# Mutating an antibody Fv against NAD kinase

The target was NAD kinase (nadK) from Syntrophomonas wolfei, possibly just one domain of it: MKIILVNNRFKENTEKKAQEIAGQLSALNVEVIIDNGLDEPYAGTVDFIMVLGGDGTMLRAARRYGQRAIPVLGVNMGTVGFLSNIEINELAEYLPLILREEYSLEARMMLEVAVFQQQSLLTRVFCLNELLLRSNSPRMLSFALEISGQKLEPYRGDGLIVSTTTGSTAYSLSAGGPIADPQLDAFIVTPVASHIINKRPLVVSPEREISLHLLEEREAIIGIDGQIKMDFGAENRVLIKRAPHPLLMVNLKAKPFFTSIDRSLQRQ

The starting Fv, with each chain numbered sequentially: VH: QVQLVESGGGVVQPGRSLRLSCTASGFTFSNYGVHWVRQAPGKGLEWVAAISYEGSNKYYAESVKGRFTISRDNSKNILFLQMDSLRLEDTAVYYCAKDTLWFGRSSYGMDVWGQGTLVTFSS VL: DIQMTQSPSSVSASVGDRVTITCRASQGISSWLAWYQQKPGKAPKLLIYAASSLQSGVPSRFSGSGSGSDFTLTISSLQPEDFATYYCQQANSYPLTFGGGTKVEHK

Folding the sequences together gives this model.
């Protein structure tokens, strides 16, 4: 059995703990690959991914490994978020179940984001929470949104968020979007500081294609999961679809979403 | 170089059929919606038909609906207009044109046009 | 169908003149309007899309304005190559429709 341990190298406690867990797994004849963010994603076959840390570390793991259909377990290291399933002090209790593959999986929709310059594909990325289009200057953006061939009235404002249901509790929420049940597959389209009064958040079928482009030359940025930034201008377009594979989140311990919302949001 | 070239125009008899072709080069044809637009001698522009980038949506002017059929072969970069039950009022230069926005299923404006192919009738 | 009424039908003008052409839609089309230039024997050339977005390679003396149902194309200082026929076209909904055209000709 081969496992990837994903941690955040900038948090001293998580690096030390990752080494301890790797030692315990090696004693059980489990091969361990540590991904602390320094190297390219491991390209070989693995059976399981264990994420040690908060939601930010899970987002990186999802972007690196989410399309590979590998079970991903979130292990909380002290700060409660939306994406962890068990606490670090419970790992020894659940480790036999992990090794015997006795757990359930919860599918979480991801976005496929393709960014173009004119007719050329610049990059394709996958994300768990959201794509953000925003102005990179004091001036507002004027931009077009098309949903499966339907042109909406042009947008004017600071930008737009296209989020998964998992991402509904992230930047989309701060911009006025709804909290969504992460078991639903949907896009949530949330305007950022819109100057068009009738531009409300939209909940959109995951079967739709979403495209964005600027209607005027302006300096803009595309943000991915709040962790990746790309310049975006009038010669660029972005196409957003549901990713081919969902993130497969391991469920070892019941974690009721609705009763935990207030605790998780307050700890931010 | 981005280019559209029409062919298949000519002199026909009323009530007959004709198929126009438009060959695209210099761009990724399958990313764009494409249109047929016609212009009768000495007259203005008249939009005729459009087809979405993937070929699943087709639209027609009322004057040609039921008589003309638009289609595309994305593997060969060719747009077609099958014109059946031709009438004298169909006399025009026929242009093919690509839409400016890729992956759009609606129109934003037609940024590249062919030189046109003339359809006329024998008396 | 959305009817596009273009005025005037012709304009006599001199090099250096400011030329204004108007286009009215029979119902609201938001900002989904395009302007084209056509010279005799040539295919049309896109000037402006989305009411005010200047197509690449088009001189800045051309500008478009308007939204809803009333739109304007302006040539700020007419040049010799600008003598042509101009068409508006709504791109809001199918079937697409053109205005009747405005011929700009040498005085």
């Amino acid at each position: 059995m081969k496992i990837i341990l994903v941690n955040n190298r900038f948090k001293e406690n998580t690096e030390k703990k990752a080494q301890e867990i790797a030692g315990q797994l090696s004693a059980l004849n489990v091969e361990v690959i540590i991904d602390n963010g320094l190297d390219e994603p491991y390209a070989g076959t693995v059976d399981f991914i264990m994420v040690l840390g908060g939601d930010g570390t899970m987002l990186r793991a999802a972007r690196r490994y989410g399309q590979r259909a590998i079970p991903v377990l979130g292990v909380n290291m002290g700060t409660v978020g939306f994406l962890s399933n068990i606490e670090i002090n419970e790992l020894a209790e659940y480790l036999p179940l992990i090794l015997r593959e006795e757990y359930s999986l919860e599918a979480r929709m991801m976005l496929e984001v393709a960014v173009f310059q004119q007719q050329s594909l610049l990059t394709r990325v996958f994300c768990l929470n959201e794509l953000l289009l925003r102005s990179n200057s004091p001036r507002m953006l004027s931009f077009a949104l098309e949903i499966s061939g339907q042109k909406l009235e042009p947008y004017r404002g600071d930008g737009l968020i296209v989020s998964t249901t998992t991402g509904s509790t992230a930047y989309s929420l701060s911009a006025g979007g709804p909290i969504a049940d992460p078991q639903l597959d949907a896009f949530i389209v949330t305007p950022v500081a819109s100057h068009i009064i009738n531009k409300r958040p939209l909940v959109v079928s995951p079967e739709r294609e979403i495209s964005l482009h600027l209607l005027e030359e302006r300096e803009a940025i595309i943000g991915i999961d709040g962790q990746i930034k790309m310049d975006f201008g009038a010669e660029n377009r972005v196409l957003i679809k549901r990713a081919p594979h969902p993130l497969l989140m391991v469920n070892l311990k019941a974690k009721p979403f609705f009763t935990s919302i207030d605790r998780s949001l307050q700890r931010q | 170089q981005v280019q559209l070239v029409e062919s298949g125009g000519g002199v026909v008899q009323p009530g007959r059929s004709l198929r126009l072709s438009c060959t695209a080069s210099g761009f990724t044809f399958s990313n764009y919606g494409v249109h047929w637009v016609r212009q009768a001698p000495g007259k203005g522009l008249e939009w005729v038909a459009a087809i979405s980038y993937e070929g699943s949506n087709k639209y027609y002017a009322e004057s040609v609906k039921g008589r003309f059929t638009i289609s595309r072969d994305n593997s060969k970069n060719i747009l077609f207009l099958q014109m059946d039950s031709l009438r004298l009022e169909d006399t025009a230069v026929y242009y093919c044109a690509k839409d400016t926005l890729w992956f759009g299923r609606s129109s934003y404006g037609m940024d590249v046009w062919g030189q046109g192919t003339l359809v006329t009738f024998s008396s | 169908d959305i009817q596009m009424t273009q005025s005037p039908s012709s304009v006599s003008a001199s090099v250096g003149d400011r030329v204004t052409i108007t286009c009215r839609a029979s119902q609201g089309i938001s900002s989904w309007l395009a302007w084209y230039q056509q010279k005799p024997g040539k295919a049309p050339k896109l000037l402006i899309y989305a009411a005010s977005s200047l197509q690449s390679g088009v001189p800045s003396r051309f500008s478009g304005s308007g939204s809803g149902s009333d739109f304007t194309l302006t040539i700020s200082s007419l040049q010799p190559e600008d003598f042509a026929t101009y068409y508006c076209q709504q791109a809001n909904s199918y079937p697409l429709t053109f205005g009747g055209g405005t011929k700009v000709e040498h005085k």

Every structure and every effect on binding described here was predicted computationally, and none was measured.

## Round 1: heavy Lys28 and His100, light Arg52

Lysine in place of heavy Thr28, histidine in place of heavy Thr100 and arginine in place of light Ser52 would probably have left binding just as poor. Neither the starting Fv nor this more basic version docked convincingly, so the start remained the working design.

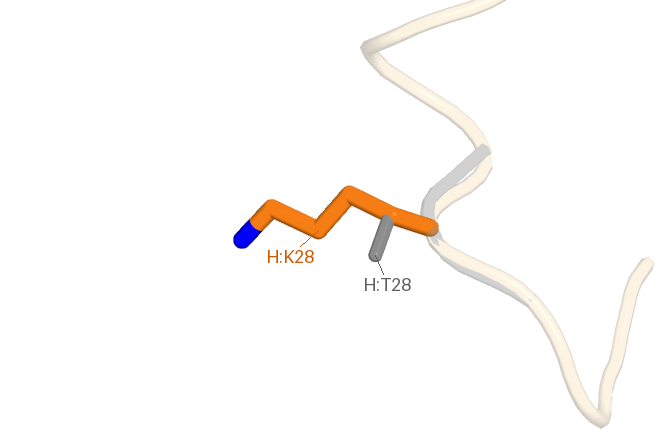
Lysine in place of heavy Thr28, with the old side chain gray and the new orange; target residues, blue elsewhere, are too distant to appear. Only one of the repeated predictions is pictured each time, with dashes for its possible hydrogen bonds; some don't hold up in repeat predictions, and the text doesn't count them.

## Round 2: heavy His100 and Lys105, light Arg52

Predicted binding was unchanged with histidine in place of heavy Thr100, lysine in place of heavy Arg105 and arginine in place of light Ser52. The swap at 105 preserved the positive charge, and the Fv still lacked a reliable placement.

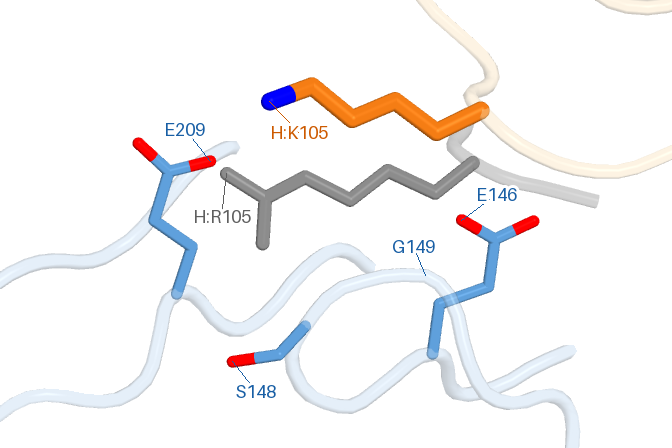
Lysine in place of heavy Arg105, with target Glu146, Ser148, Gly149 and Glu209.

## Round 3: heavy His31 and His100, light Arg52

Computed against the working design, histidines in place of heavy Asn31 and Thr100, with arginine in place of light Ser52, came out flat. The docking was too uncertain to interpret.

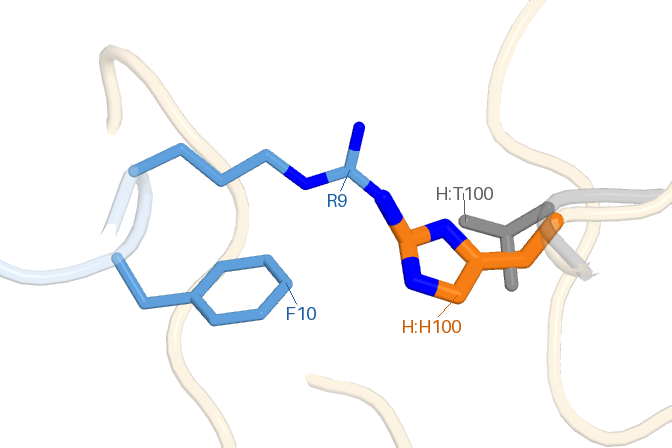
Histidine in place of heavy Thr100, with target Arg9 and Phe10.

## Round 4: heavy His100 and Pro107

Histidine in place of heavy Thr100 and proline in place of heavy Ser107 were expected to leave binding untouched. Proline restricts the backbone, but any stiffening of CDR-H3 produced no credible complex.

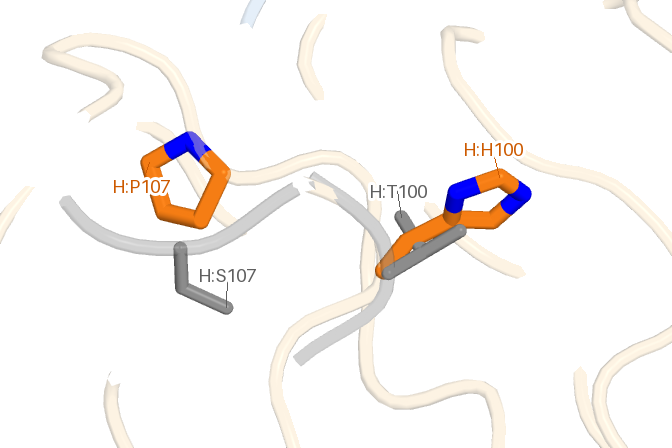
Proline in place of heavy Ser107 and histidine in place of heavy Thr100, with no target residue nearby.

## Round 5: heavy His100, light Arg52

For modelled binding, the variant with just histidine in place of heavy Thr100 and arginine in place of light Ser52 was as poor as the start. It offered no trustworthy contacts, and the starting sequence stayed.

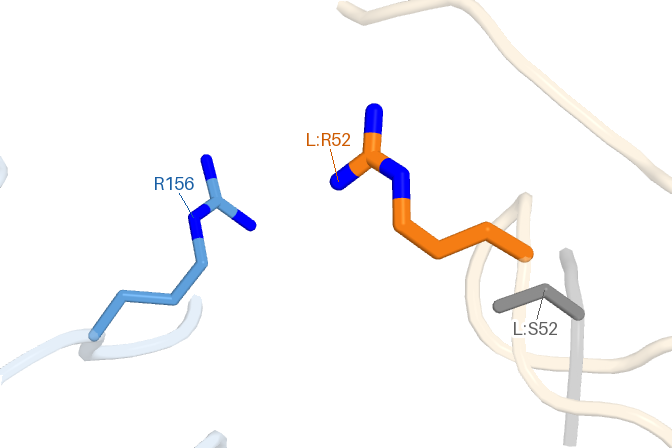
Arginine in place of light Ser52, with target Arg156.

## Round 6: heavy Phe32, Met34 and Ser104, light Thr53

This round put phenylalanine in place of heavy Tyr32, methionine in place of heavy Val34, serine in place of heavy Gly104 and threonine in place of light Ser53. The computed outcome was strongly positive, and all four entered the working design.

The Fv now settled on a defined site. Heavy Phe32 in CDR-H1 rested against target Gln119, and heavy Ser104 in CDR-H3 hydrogen-bonded to target Glu146. Light Thr53 in CDR-L2 hydrogen-bonded to the backbone of target Leu215, while heavy Met34 made no persistent contact. Serine offers a carboxylate the hydroxyl that glycine lacks, and may also have steadied the loop, but no single mutation could be credited.

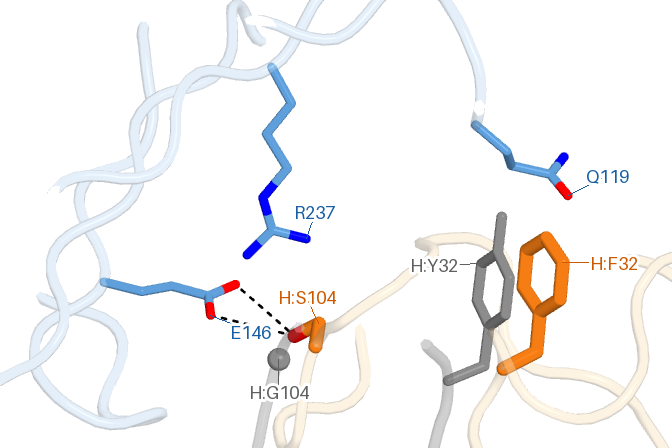
Serine in place of heavy Gly104 and phenylalanine in place of heavy Tyr32, with target Gln119, Glu146 and Arg237.

## Round 7: light Arg52

Arginine in place of light Ser52, now on its own, was predicted to improve binding and was kept. The serine had made no lasting contact, whereas the arginine lay near target Arg156. Neighbouring positive charges do not explain a gain, though nearby target Glu216 may have compensated. The same mutation had rescued none of the earlier variants, so its benefit perhaps required an already docked Fv.

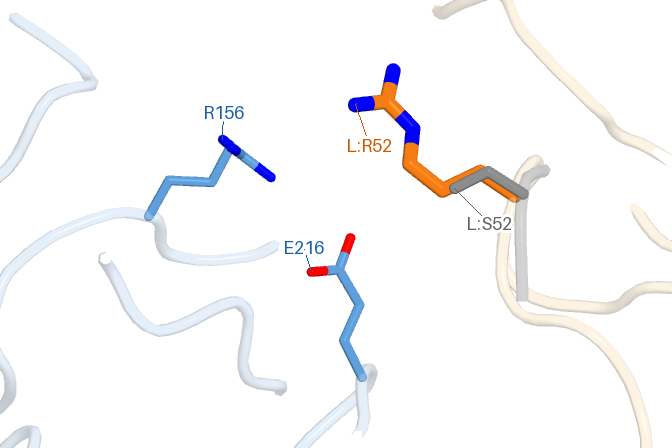
Arginine in place of light Ser52, with target Arg156 and Glu216.

## Round 8: heavy Glu58, light Asp93

Predicted binding was essentially unchanged with glutamate in place of heavy Lys58 and aspartate in place of light Ser93, and neither was kept. These CDR-H2 and CDR-L3 positions did not engage the target before or after, which probably explains their tolerance of acids. Elsewhere, heavy Trp102 traded a hydrogen bond to the target Gln118 backbone for packing against target Phe116.

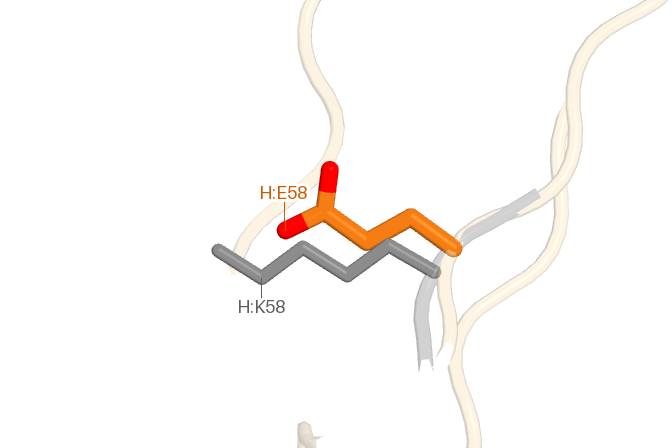
Glutamate in place of heavy Lys58, with no target residue in range.

## Round 9: heavy His100, light Arg28

Computed against the working design, histidine in place of heavy Thr100 with arginine in place of light Gly28 was strongly negative and was dropped. Neither original residue had held the target, yet the defined docking vanished. Either larger side chain might have distorted its loop, but the contacts gave no explanation.

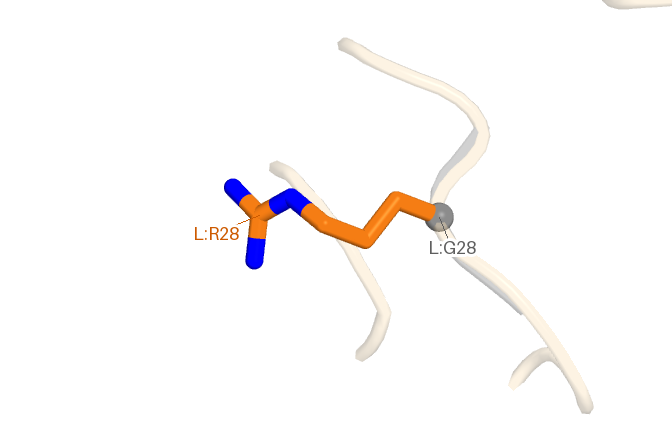
Arginine in place of light Gly28, with no target residue nearby.

## Round 10: heavy Glu58, light Arg30 and Asp93

Glutamate in place of heavy Lys58, arginine in place of light Ser30 and aspartate in place of light Ser93 were expected to leave binding about the same, and were not adopted.

In CDR-L1, Ser30 had only grazed target Glu153 and Pro154. The longer arginine lay against Glu153 and hydrogen-bonded to the target Lys151 backbone, and light Ser31 gained hydrogen bonding to Glu153. However, heavy Arg105 lost its salt bridge to target Glu209, heavy Phe103 left target Phe116, and heavy Trp102 shifted as in round 8. Gains and losses apparently cancelled.

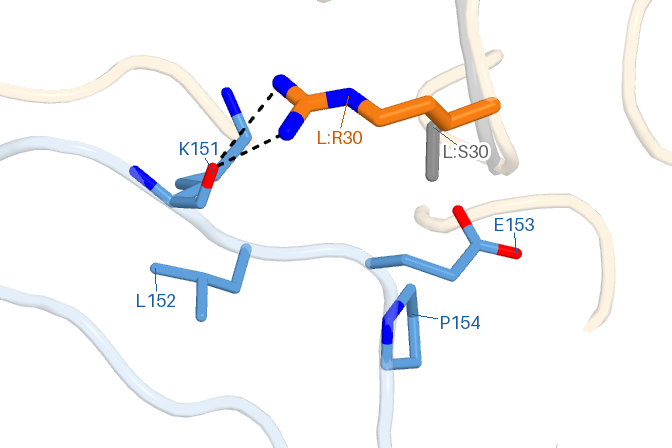
Arginine in place of light Ser30, with target Lys151, Leu152, Glu153 and Pro154.

## Round 11: heavy Ile101

In predicted binding, the variant with isoleucine in place of heavy Leu101 was slightly improved, and it became the working design. Leucine had leaned on target Arg237, whereas isoleucine met target His213. Branching closer to the backbone may have fitted this CDR-H3 position a little better while keeping it hydrophobic.

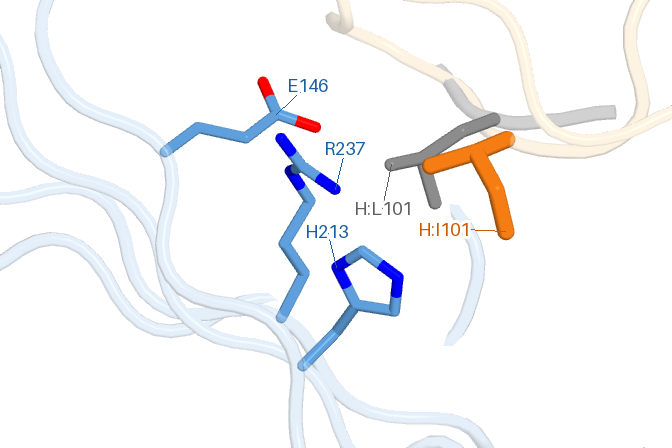
Isoleucine in place of heavy Leu101, with target Glu146, His213 and Arg237.

## Round 12: heavy His100, Leu101 and Met103

The heavy chain received histidine in place of Thr100, leucine in place of Ile101 and methionine in place of Phe103. The computed outcome was probably negative, and the working design stood.

Methionine kept the backbone hydrogen bond to target Arg237 but lost phenylalanine's packing against target Phe116, suggesting that a ring suited that spot. Leucine went back from target His213 to Arg237, and position 100 stayed out of contact. Heavy Ser106 lost its hydrogen bond to target Lys151, although light Arg52 gained a salt bridge to target Glu216. The mutations' effects could not be separated.

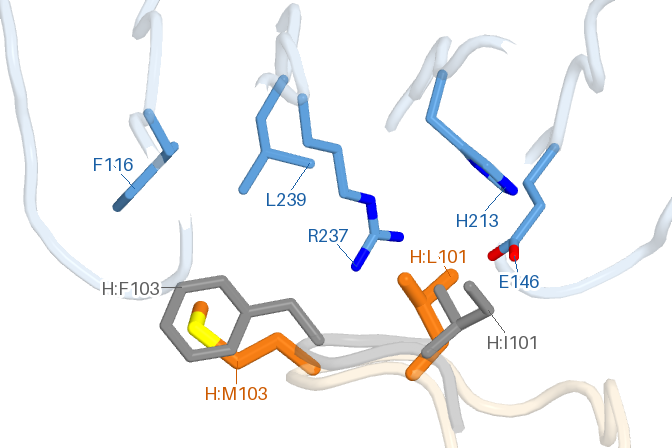
Methionine in place of heavy Phe103 and leucine in place of heavy Ile101, with target Phe116, His213 and Arg237.

## Round 13: heavy Ala55 and His100

Alanine in place of heavy Gly55 and histidine in place of heavy Thr100 were predicted to compromise binding, and were discarded. Neither position engaged the target before or after, so the effect was presumably indirect, through the shape of CDR-H2 or CDR-H3. Heavy Asn31 exchanged its hydrogen bond to target Gln119 for simple packing, and heavy Trp102 picked up target Glu235 and Asn236.

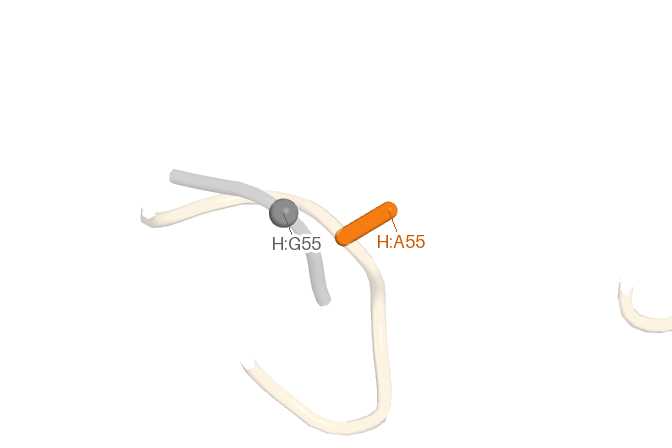
Alanine in place of heavy Gly55, with no target residue in range.

## Round 14: light Tyr32

Modelled binding was severely impaired with tyrosine in place of light Trp32, so tryptophan stayed. Both rings lay against target Lys151 and Pro154, and tyrosine even added a hydrogen bond to the target Leu152 backbone. Across the interface, though, heavy Phe32 lost target Gln119, and heavy Asn31 merely touched it instead of hydrogen-bonding. The broader indole may have set the angle of the whole Fv, something an extra polar contact could not replace.

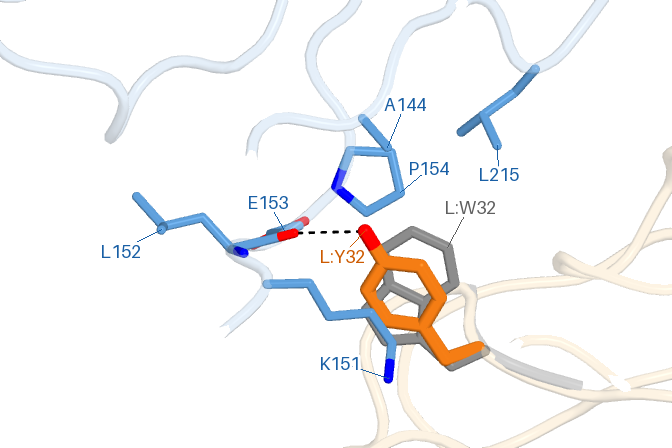
Tyrosine in place of light Trp32, with target residues including Lys151, Leu152 and Pro154.

## Round 15: heavy His100, Leu101 and His105

Computed against the working design, histidines in place of heavy Thr100 and Arg105, with leucine in place of heavy Ile101, were strongly negative and were not kept. Leucine touched target Arg237 as well as His213, and position 100 still made no steady contact. Arg105 had only brushed target Glu146, Ser148, Gly149 and Glu209, and histidine brushed all but Ser148. These small changes hardly explained the drop, although losing a positive charge near the glutamates may have contributed.

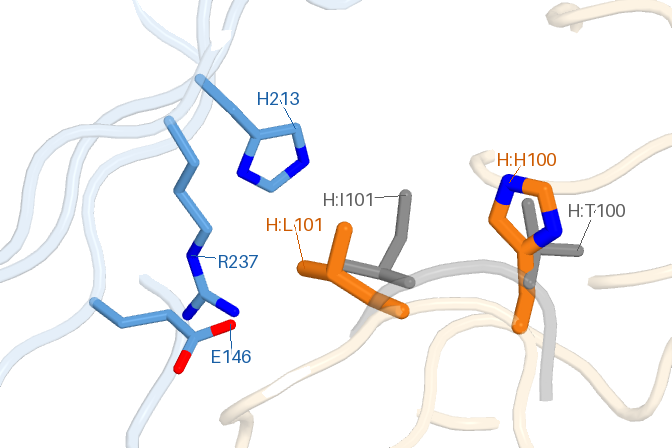
Leucine in place of heavy Ile101 and histidine in place of heavy Thr100, with target Glu146, His213 and Arg237.

## The final design and what the predictions favored

The best design came from round 11, carrying heavy Phe32, Met34, Ile101 and Ser104 with light Arg52 and Thr53: VH: QVQLVESGGGVVQPGRSLRLSCTASGFTFSNFGMHWVRQAPGKGLEWVAAISYEGSNKYYAESVKGRFTISRDNSKNILFLQMDSLRLEDTAVYYCAKDTIWFSRSSYGMDVWGQGTLVTFSS VL: DIQMTQSPSSVSASVGDRVTITCRASQGISSWLAWYQQKPGKAPKLLIYAARTLQSGVPSRFSGSGSGSDFTLTISSLQPEDFATYYCQQANSYPLTFGGGTKVEHK

Its predicted binding was far better than the start's, and its interface was modelled with moderate confidence.

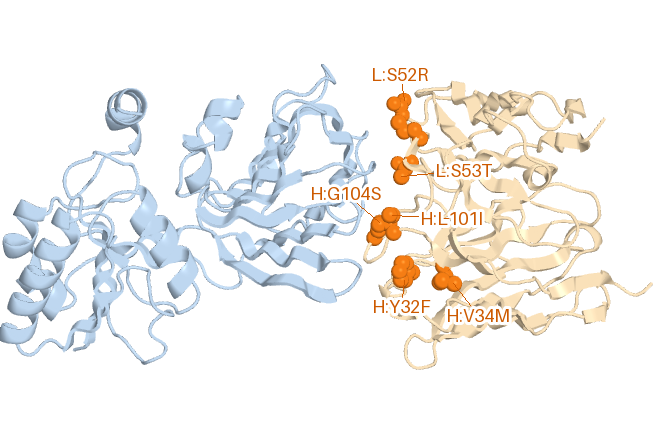
The final complex, with the target pale blue, the binder pale orange and the mutated side chains as orange spheres.

The predictions favored a heavy CDR-H3 mixing hydrophobic and small polar side chains. Ile101 met target His213, Trp102 covered target Gln118, Gln119 and Arg237, and Phe103 met target Phe116. Heavy Ser104 and Tyr108, both bearing hydroxyls, hydrogen-bonded to target Glu146. Target Lys151 was held by heavy Ser106 and Tyr108 and the backbones of heavy Ser107 and light Ala91.

Around that core, they favored tryptophan at light 32 against target Lys151 and Pro154, and arginine at light 52. The small light Ala50 and Thr53 sat at target Leu215, while the amide of heavy Asn31 and the ring of heavy Phe32 suited target Gln119.

They argued against tyrosine at light 32 and, less directly, against replacing heavy Phe103, Arg105 or Gly55, or light Gly28. Histidine at heavy 100 was never tested alone, but appeared in no improved variant. Acids at heavy 58 and light 93 brought no predicted gain, and neither did new CDR-L1 contacts that came at the expense of existing ones.